# Shaping a minibinder to the surface of RnfH

The binder covers a chemically mixed surface on protein RnfH from Tolumonas auensis. Strands and loops offer exposed backbone alongside aromatic, nonpolar and charged side chains, while a helix near the C-terminus presents proline and isoleucine among arginines and lysines.

Target sequence: MPDQIQIEVVYALPMRQTTLTLKINTGSSVEDAIRESGILARHPEIDLAVNKVGLFGRAVALSTRLERPTRIEIYRPLLADPKEIRRQRAEKAKLQSLK

The starting design is an 82-residue minibinder with four helices: MSLEEAMFFIADALLQYYAQHGPEEEDDEEMKKILELVREIREENMYASYPELAEKILENEELREFVRELAEFVLEEEEEQQ

Computed backbone of the complex, before any changes:
Amino acid sequence: MPDQIQIEVVYALPMRQTTLTLKINTGSSVEDAIRESGILARHPEIDLAVNKVGLFGRAVALSTRLERPTRIEIYRPLLADPKEIRRQRAEKAKLQSLK
Amino acid sequence: MSLEEAMFFIADALLQYYAQHGPEEEDDEEMKKILELVREIREENMYASYPELAEKILENEELREFVRELAEFVLEEEEEQQ
């Protein structure tokens, strides 16, 4: 196994994304990689106790070890939940049909 | 906010939802189909930025219609609160 691997750390916002690329020691945790990237200094609103993180679109624990090149993603809190919006739309439509 | 902007916002929210929840067994068939299409886009575009992924969602006819319906609802709700 190589001693270091290249990774991306991304923080996605609705209209833009911050992407940072770095080399880390093989076997580093997701949390260590995020902190080494400098992304938390760029986006001080990120709180790893609140924001979920993932690899290529699937949430993982911060303790997850990284053994090969990957993309770490930091998600924002779900303020606009599509499943909930869909439910609200269906409920409003049901109420309107009863009028 | 324009319909186009609202649709981009909802497409991005769908990506965030997929990442944090994924498909659930109790989801109805429409929601399962939508999330499967999102999965396919993510797998085909692993290194694309989130704005690029949102564009891919809006290029898919079925996903675009799903997003449009929710975006229109959100905009309607905003008008009622003015």

Every structure and outcome here is a prediction, with no binding measurement behind it. Each step edits the incumbent, the best design so far, and is judged against it. Edits always refer to binder residues.

## Step 1: M46R

M46R, in the loop between helices 2 and 3, gives a better predicted binder and is kept. Methionine and arginine both lie against target F56, so the partner is unchanged. Arginine may suit this site because its flat, positive end can interact favorably with an aromatic ring, but the contacts alone do not establish that.

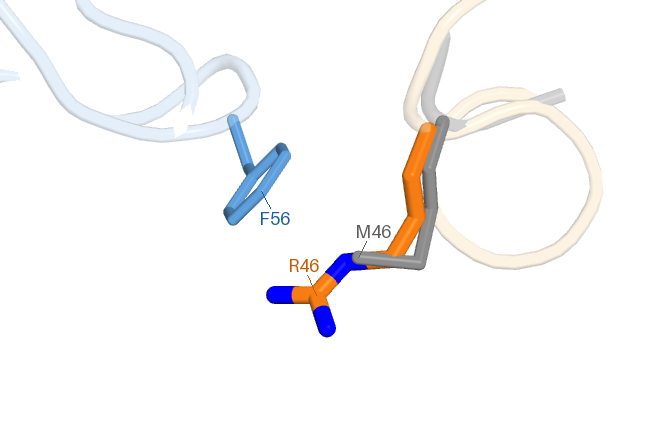
M46R beside target F56, with the old side chain gray, the new one orange and target residues blue. In every panel, a dashed line is a polar contact in that particular model; the description keeps to bonds found in a majority of the models.

## Step 2: Q16M + R46E

Q16M + R46E scores level with the incumbent and is not adopted. On helix 1, binder Q16 hydrogen-bonds to the backbone of target R76; methionine trades that bond for broader contact with target Y75, R76 and L78. In the loop, glutamate still meets target F56. The edits could each be neutral or could offset one another.

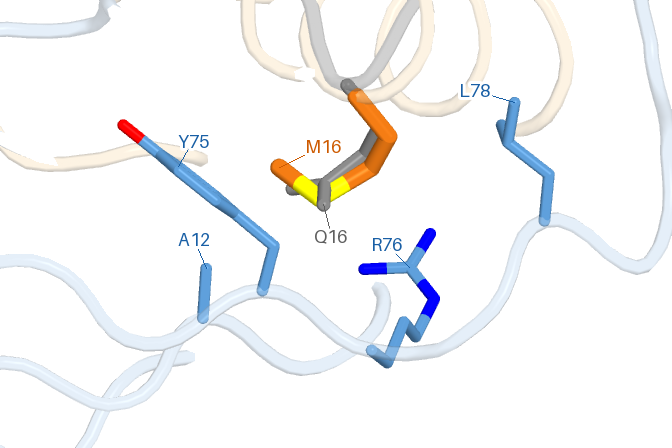
Q16M with target A12, Y75, R76 and L78.

## Step 3: A54I

With A54I on helix 3, the design is more likely to bind, by the model, and becomes the incumbent. Alanine has no lasting target contact, and isoleucine only grazes target P14. Meanwhile, binder Y50 loses its hydrogen bond and contact with target E73. These changes hardly explain the gain; the larger nonpolar side chain may instead help the binder's own packing.

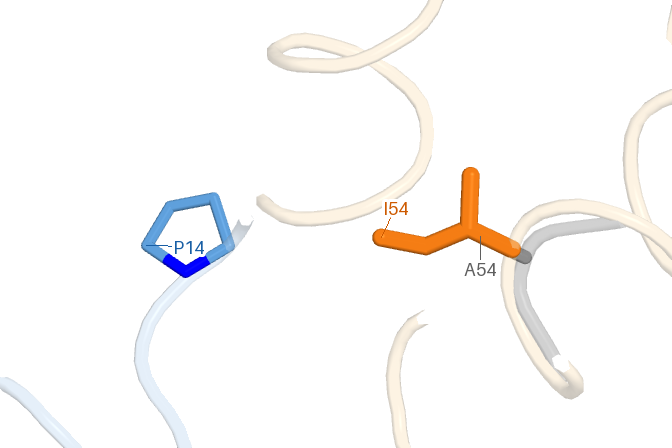
A54I near target P14.

## Step 4: Y50D

Y50D, also on helix 3, makes a poorer predicted binder and is dropped. Tyrosine rests against target A12 and makes a backbone hydrogen bond to target Q17. Aspartate keeps the former, loses the latter and adds a salt bridge to target R76, while binder Q16 loses its bond to that arginine's backbone. The new charge pair apparently cannot compensate for the missing ring and the disturbed contacts.

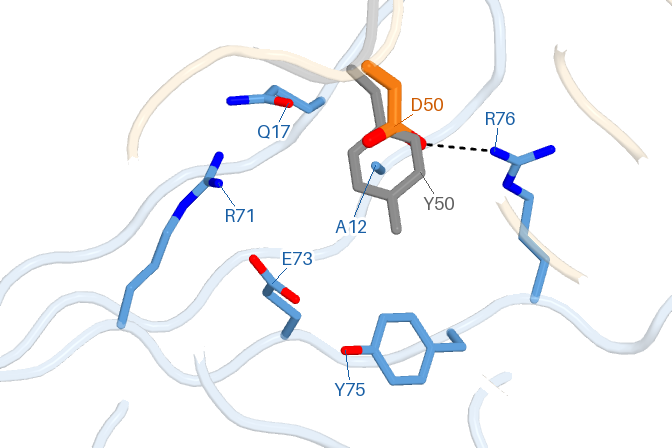
Y50D among target A12, Q17, R71, E73, Y75 and R76.

## Step 5: F9M

F9M on helix 1 leaves predicted binding about the same, so phenylalanine stays. Neither side chain holds a steady target contact in this comparison, which is consistent with one bulky nonpolar residue substituting for another at little cost.

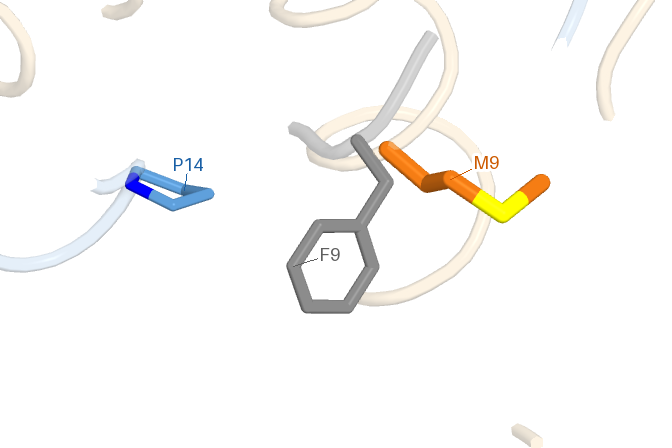
F9M with target P14.

## Step 6: Y47H

The loop edit Y47H scores alongside the incumbent and is set aside. Tyrosine contacts target E8, F56 and R71, with a backbone hydrogen bond to R71, whereas histidine merely brushes the last two. Binder R46 picks up a backbone hydrogen bond to target R71, which may offset the loss.

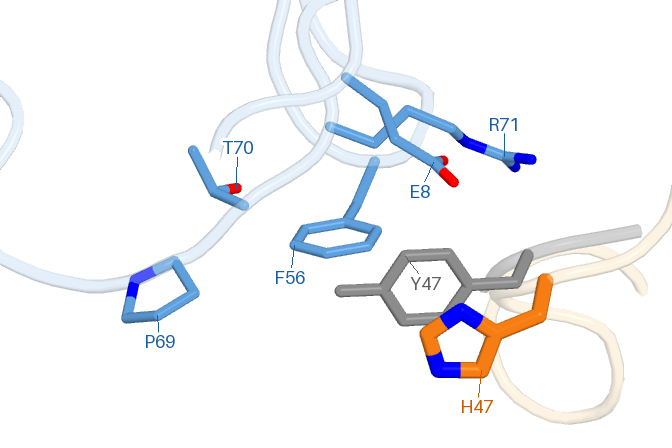
Y47H with target E8, F56, P69, T70 and R71.

## Step 7: Y17D

After Y17D on helix 1, the design is less likely to bind, by the model, and the incumbent stands. Tyrosine spans target L78, D81, P82 and K83. Aspartate still reaches P82 and forms a salt bridge with K83, but it loses L78 and puts negative charge close to D81. Binder L14 also parts from target P82. Reduced packing and charge repulsion probably outweigh the salt bridge.

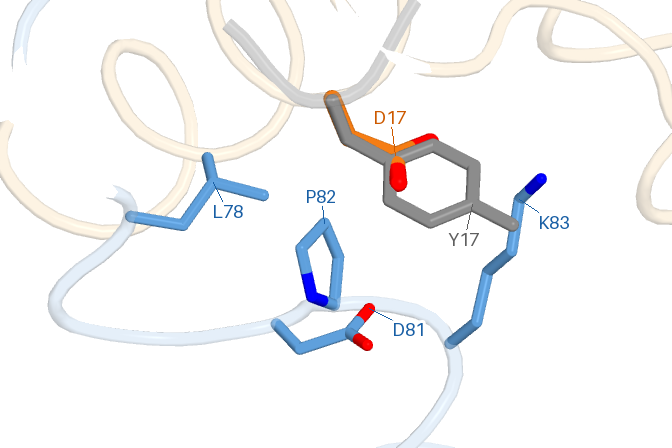
Y17D with target L78, D81, P82 and K83.

## Step 8: E69D

E69D on helix 4 yields neither a better nor a poorer predicted binder and is not carried forward. Both acids touch target R89 and form a salt bridge with it. The flexible arginine can presumably accommodate a partner that is one methylene shorter.

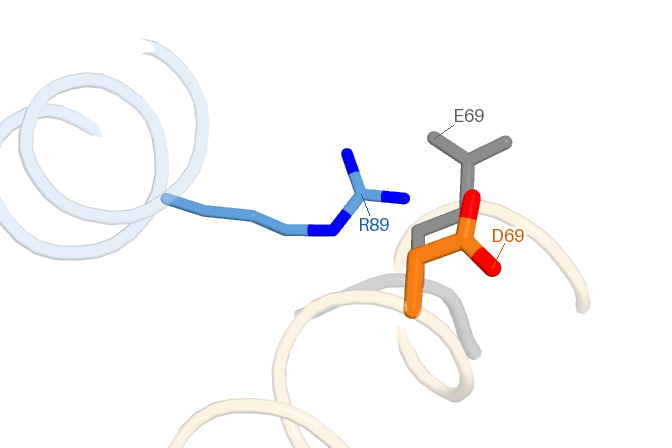
E69D beside target R89.

## Step 9: Y18K

Y18K on helix 1 scores below the incumbent and is discarded. Tyrosine lies against target R58 and makes a backbone hydrogen bond to it; lysine loses both interactions and only skims target G57. Binder E24 and D27 also lose their salt bridges to target K83, although binder E26 gains one. An aromatic ring plausibly suits the neighboring arginine better than another positive charge does.

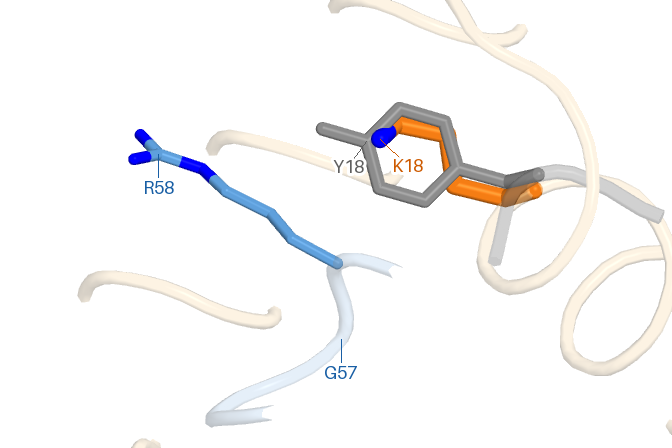
Y18K with target G57 and R58.

## Step 10: F73Y

With F73Y on helix 4, the design is about as likely to bind, by the model, and the incumbent remains. Either ring sits against I85, Q88, R89 and K92 on the target helix. The shared ring seems to be what counts, and the added hydroxyl brings no evident benefit.

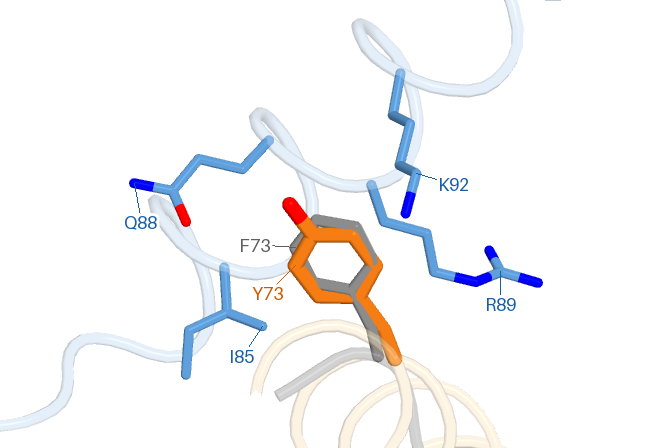
F73Y with target I85, Q88, R89 and K92.

## Step 11: F8L

F8L on helix 1 scores above the incumbent and is retained. Leucine preserves the contact with target M15. Elsewhere, binder Y50 gains contact with target L13 and P14, and binder R42 no longer sits close to the like-charged target R71. The smaller side chain may let the binder settle more comfortably against this region.

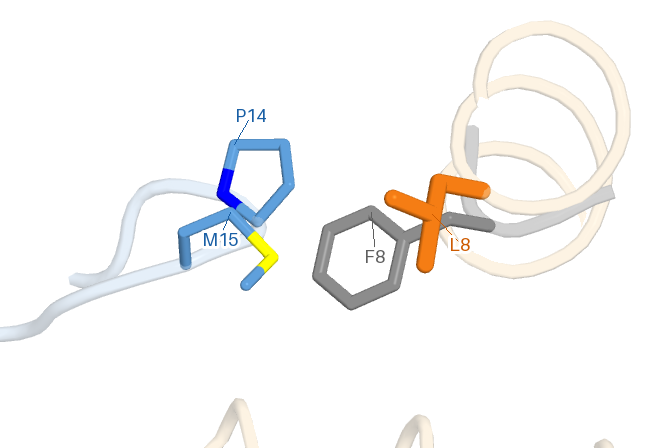
F8L beside target P14 and M15.

## Step 12: P23I + D28P

P23I + D28P, both in the loop after helix 1, gives a slightly better predicted binder, and the pair carries forward. Position 23 has no steady target contact before or after. At position 28, a salt bridge with target R86 gives way to proline resting against that arginine, and binder M31 gains contact with target K83. Relocating a proline may reshape the loop, but neither edit can be credited separately.

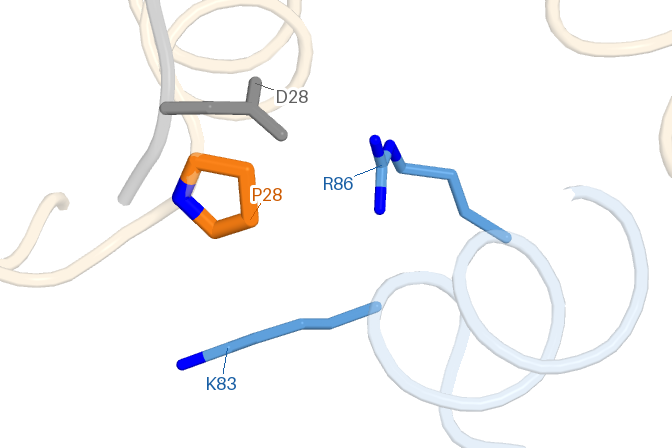
D28P with target K83 and R86.

## Step 13: H21F

H21F, at the end of helix 1, scores about even with the incumbent and is left out. Histidine lightly touches target R58 and L78, whereas phenylalanine makes fuller contact with L78. Losses elsewhere may cancel that gain: binder L8 leaves target M15, and binder E24 loses its salt bridge to target K83.

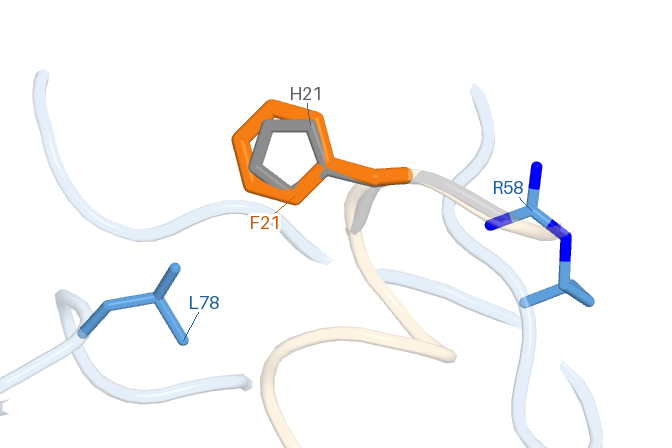
H21F with target R58 and L78.

## Step 14: Y50N + E55R

The helix 3 variant Y50N + E55R is a poorer predicted binder, and neither edit is kept. Asparagine retains contact with target A12 and the backbone hydrogen bond to target Q17, but replaces the ring's packing against target L13 and P14 with hydrogen bonds to their backbone. Position 55 has no lasting target contact in either form. The missing ring is a plausible cause, though this step cannot separate it from the charge reversal.

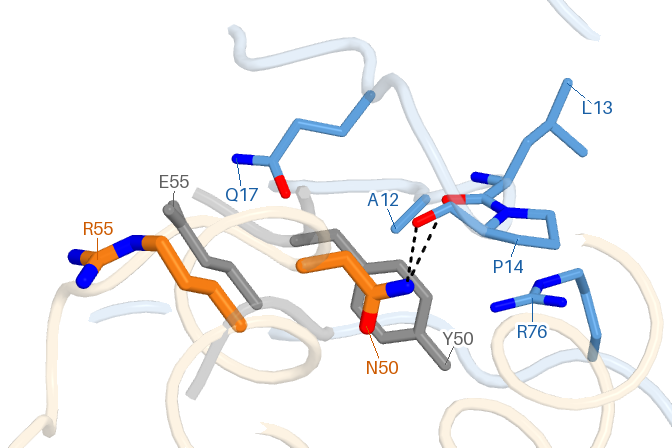
Y50N + E55R with target A12, L13, P14, Q17 and R76.

## Step 15: V67A

V67A on helix 4 makes no clear difference to predicted binding, so valine remains. Neither residue steadily contacts the target. Some contacts shift elsewhere, with binder A13 meeting target P82 and binder P51 leaving target M15, to no apparent net effect.

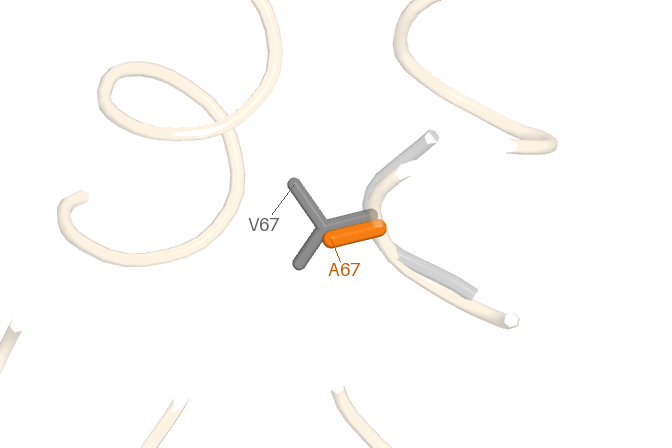
V67A, with no target residue close enough to draw.

## Step 16: Y50N

Y50N alone scores below the incumbent and is rejected. Asparagine again exchanges packing against target L13 and P14 for hydrogen bonds to their backbone, and binder L8 loses target M15. The decline seen in step 14 therefore does not require E55R. Together with Y50D, this suggests that the site favors a large ring over a short polar side chain, even one that finds new partners.

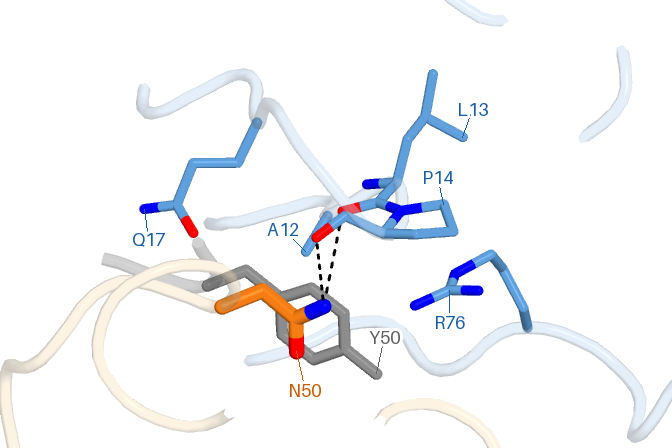
Y50N with target A12, L13, P14, Q17 and R76.

## The resulting design

The best design overall is the incumbent from step 12, carrying F8L + P23I + D28P + M46R + A54I. It scores far above the starting design, and its interface is predicted with confidence.

Final sequence: MSLEEAMLFIADALLQYYAQHGIEEEDPEEMKKILELVREIREENRYASYPELIEKILENEELREFVRELAEFVLEEEEEQQ

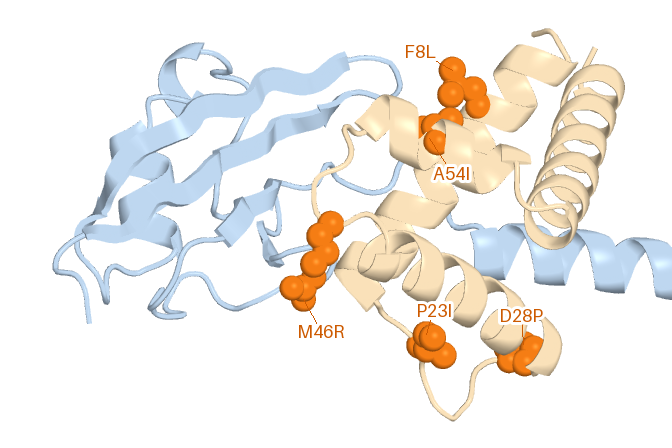
The final complex, with the target pale blue, the binder pale orange and side chains that differ from the start as orange spheres.

## What RnfH wants from a binder

The predictions favor keeping three binder tyrosines: Y17 against target L78 and D81 through K83, Y18 against target R58, and Y50 against target A12 through P14. Other aromatic residues are untested at these positions, so the need for the hydroxyl is unknown. The predictions also favor leucine at binder position 8 beside target M15, arginine over methionine at 46 beside target F56, and isoleucine over alanine at 54, with a slight benefit from I23 and P28 together.

Along the target helix, the modelled interface places nonpolar binder residues L70, F73 and V74 around target I85. Binder acids meet the target's positive charges: D12 pairs with R76, E24 and D27 with K83, E30 with R86, E69 with R89, and E77 and E80 with K92. Most of these positions are untested, though aspartate at binder position 69 and tyrosine at 73 are tolerated.

The changes to avoid, by the model, are aspartate at binder position 17, lysine at 18, and aspartate or asparagine at 50. At these sites the predictions favor preserving broad aromatic contact, even when a replacement offers a new salt bridge or hydrogen bond.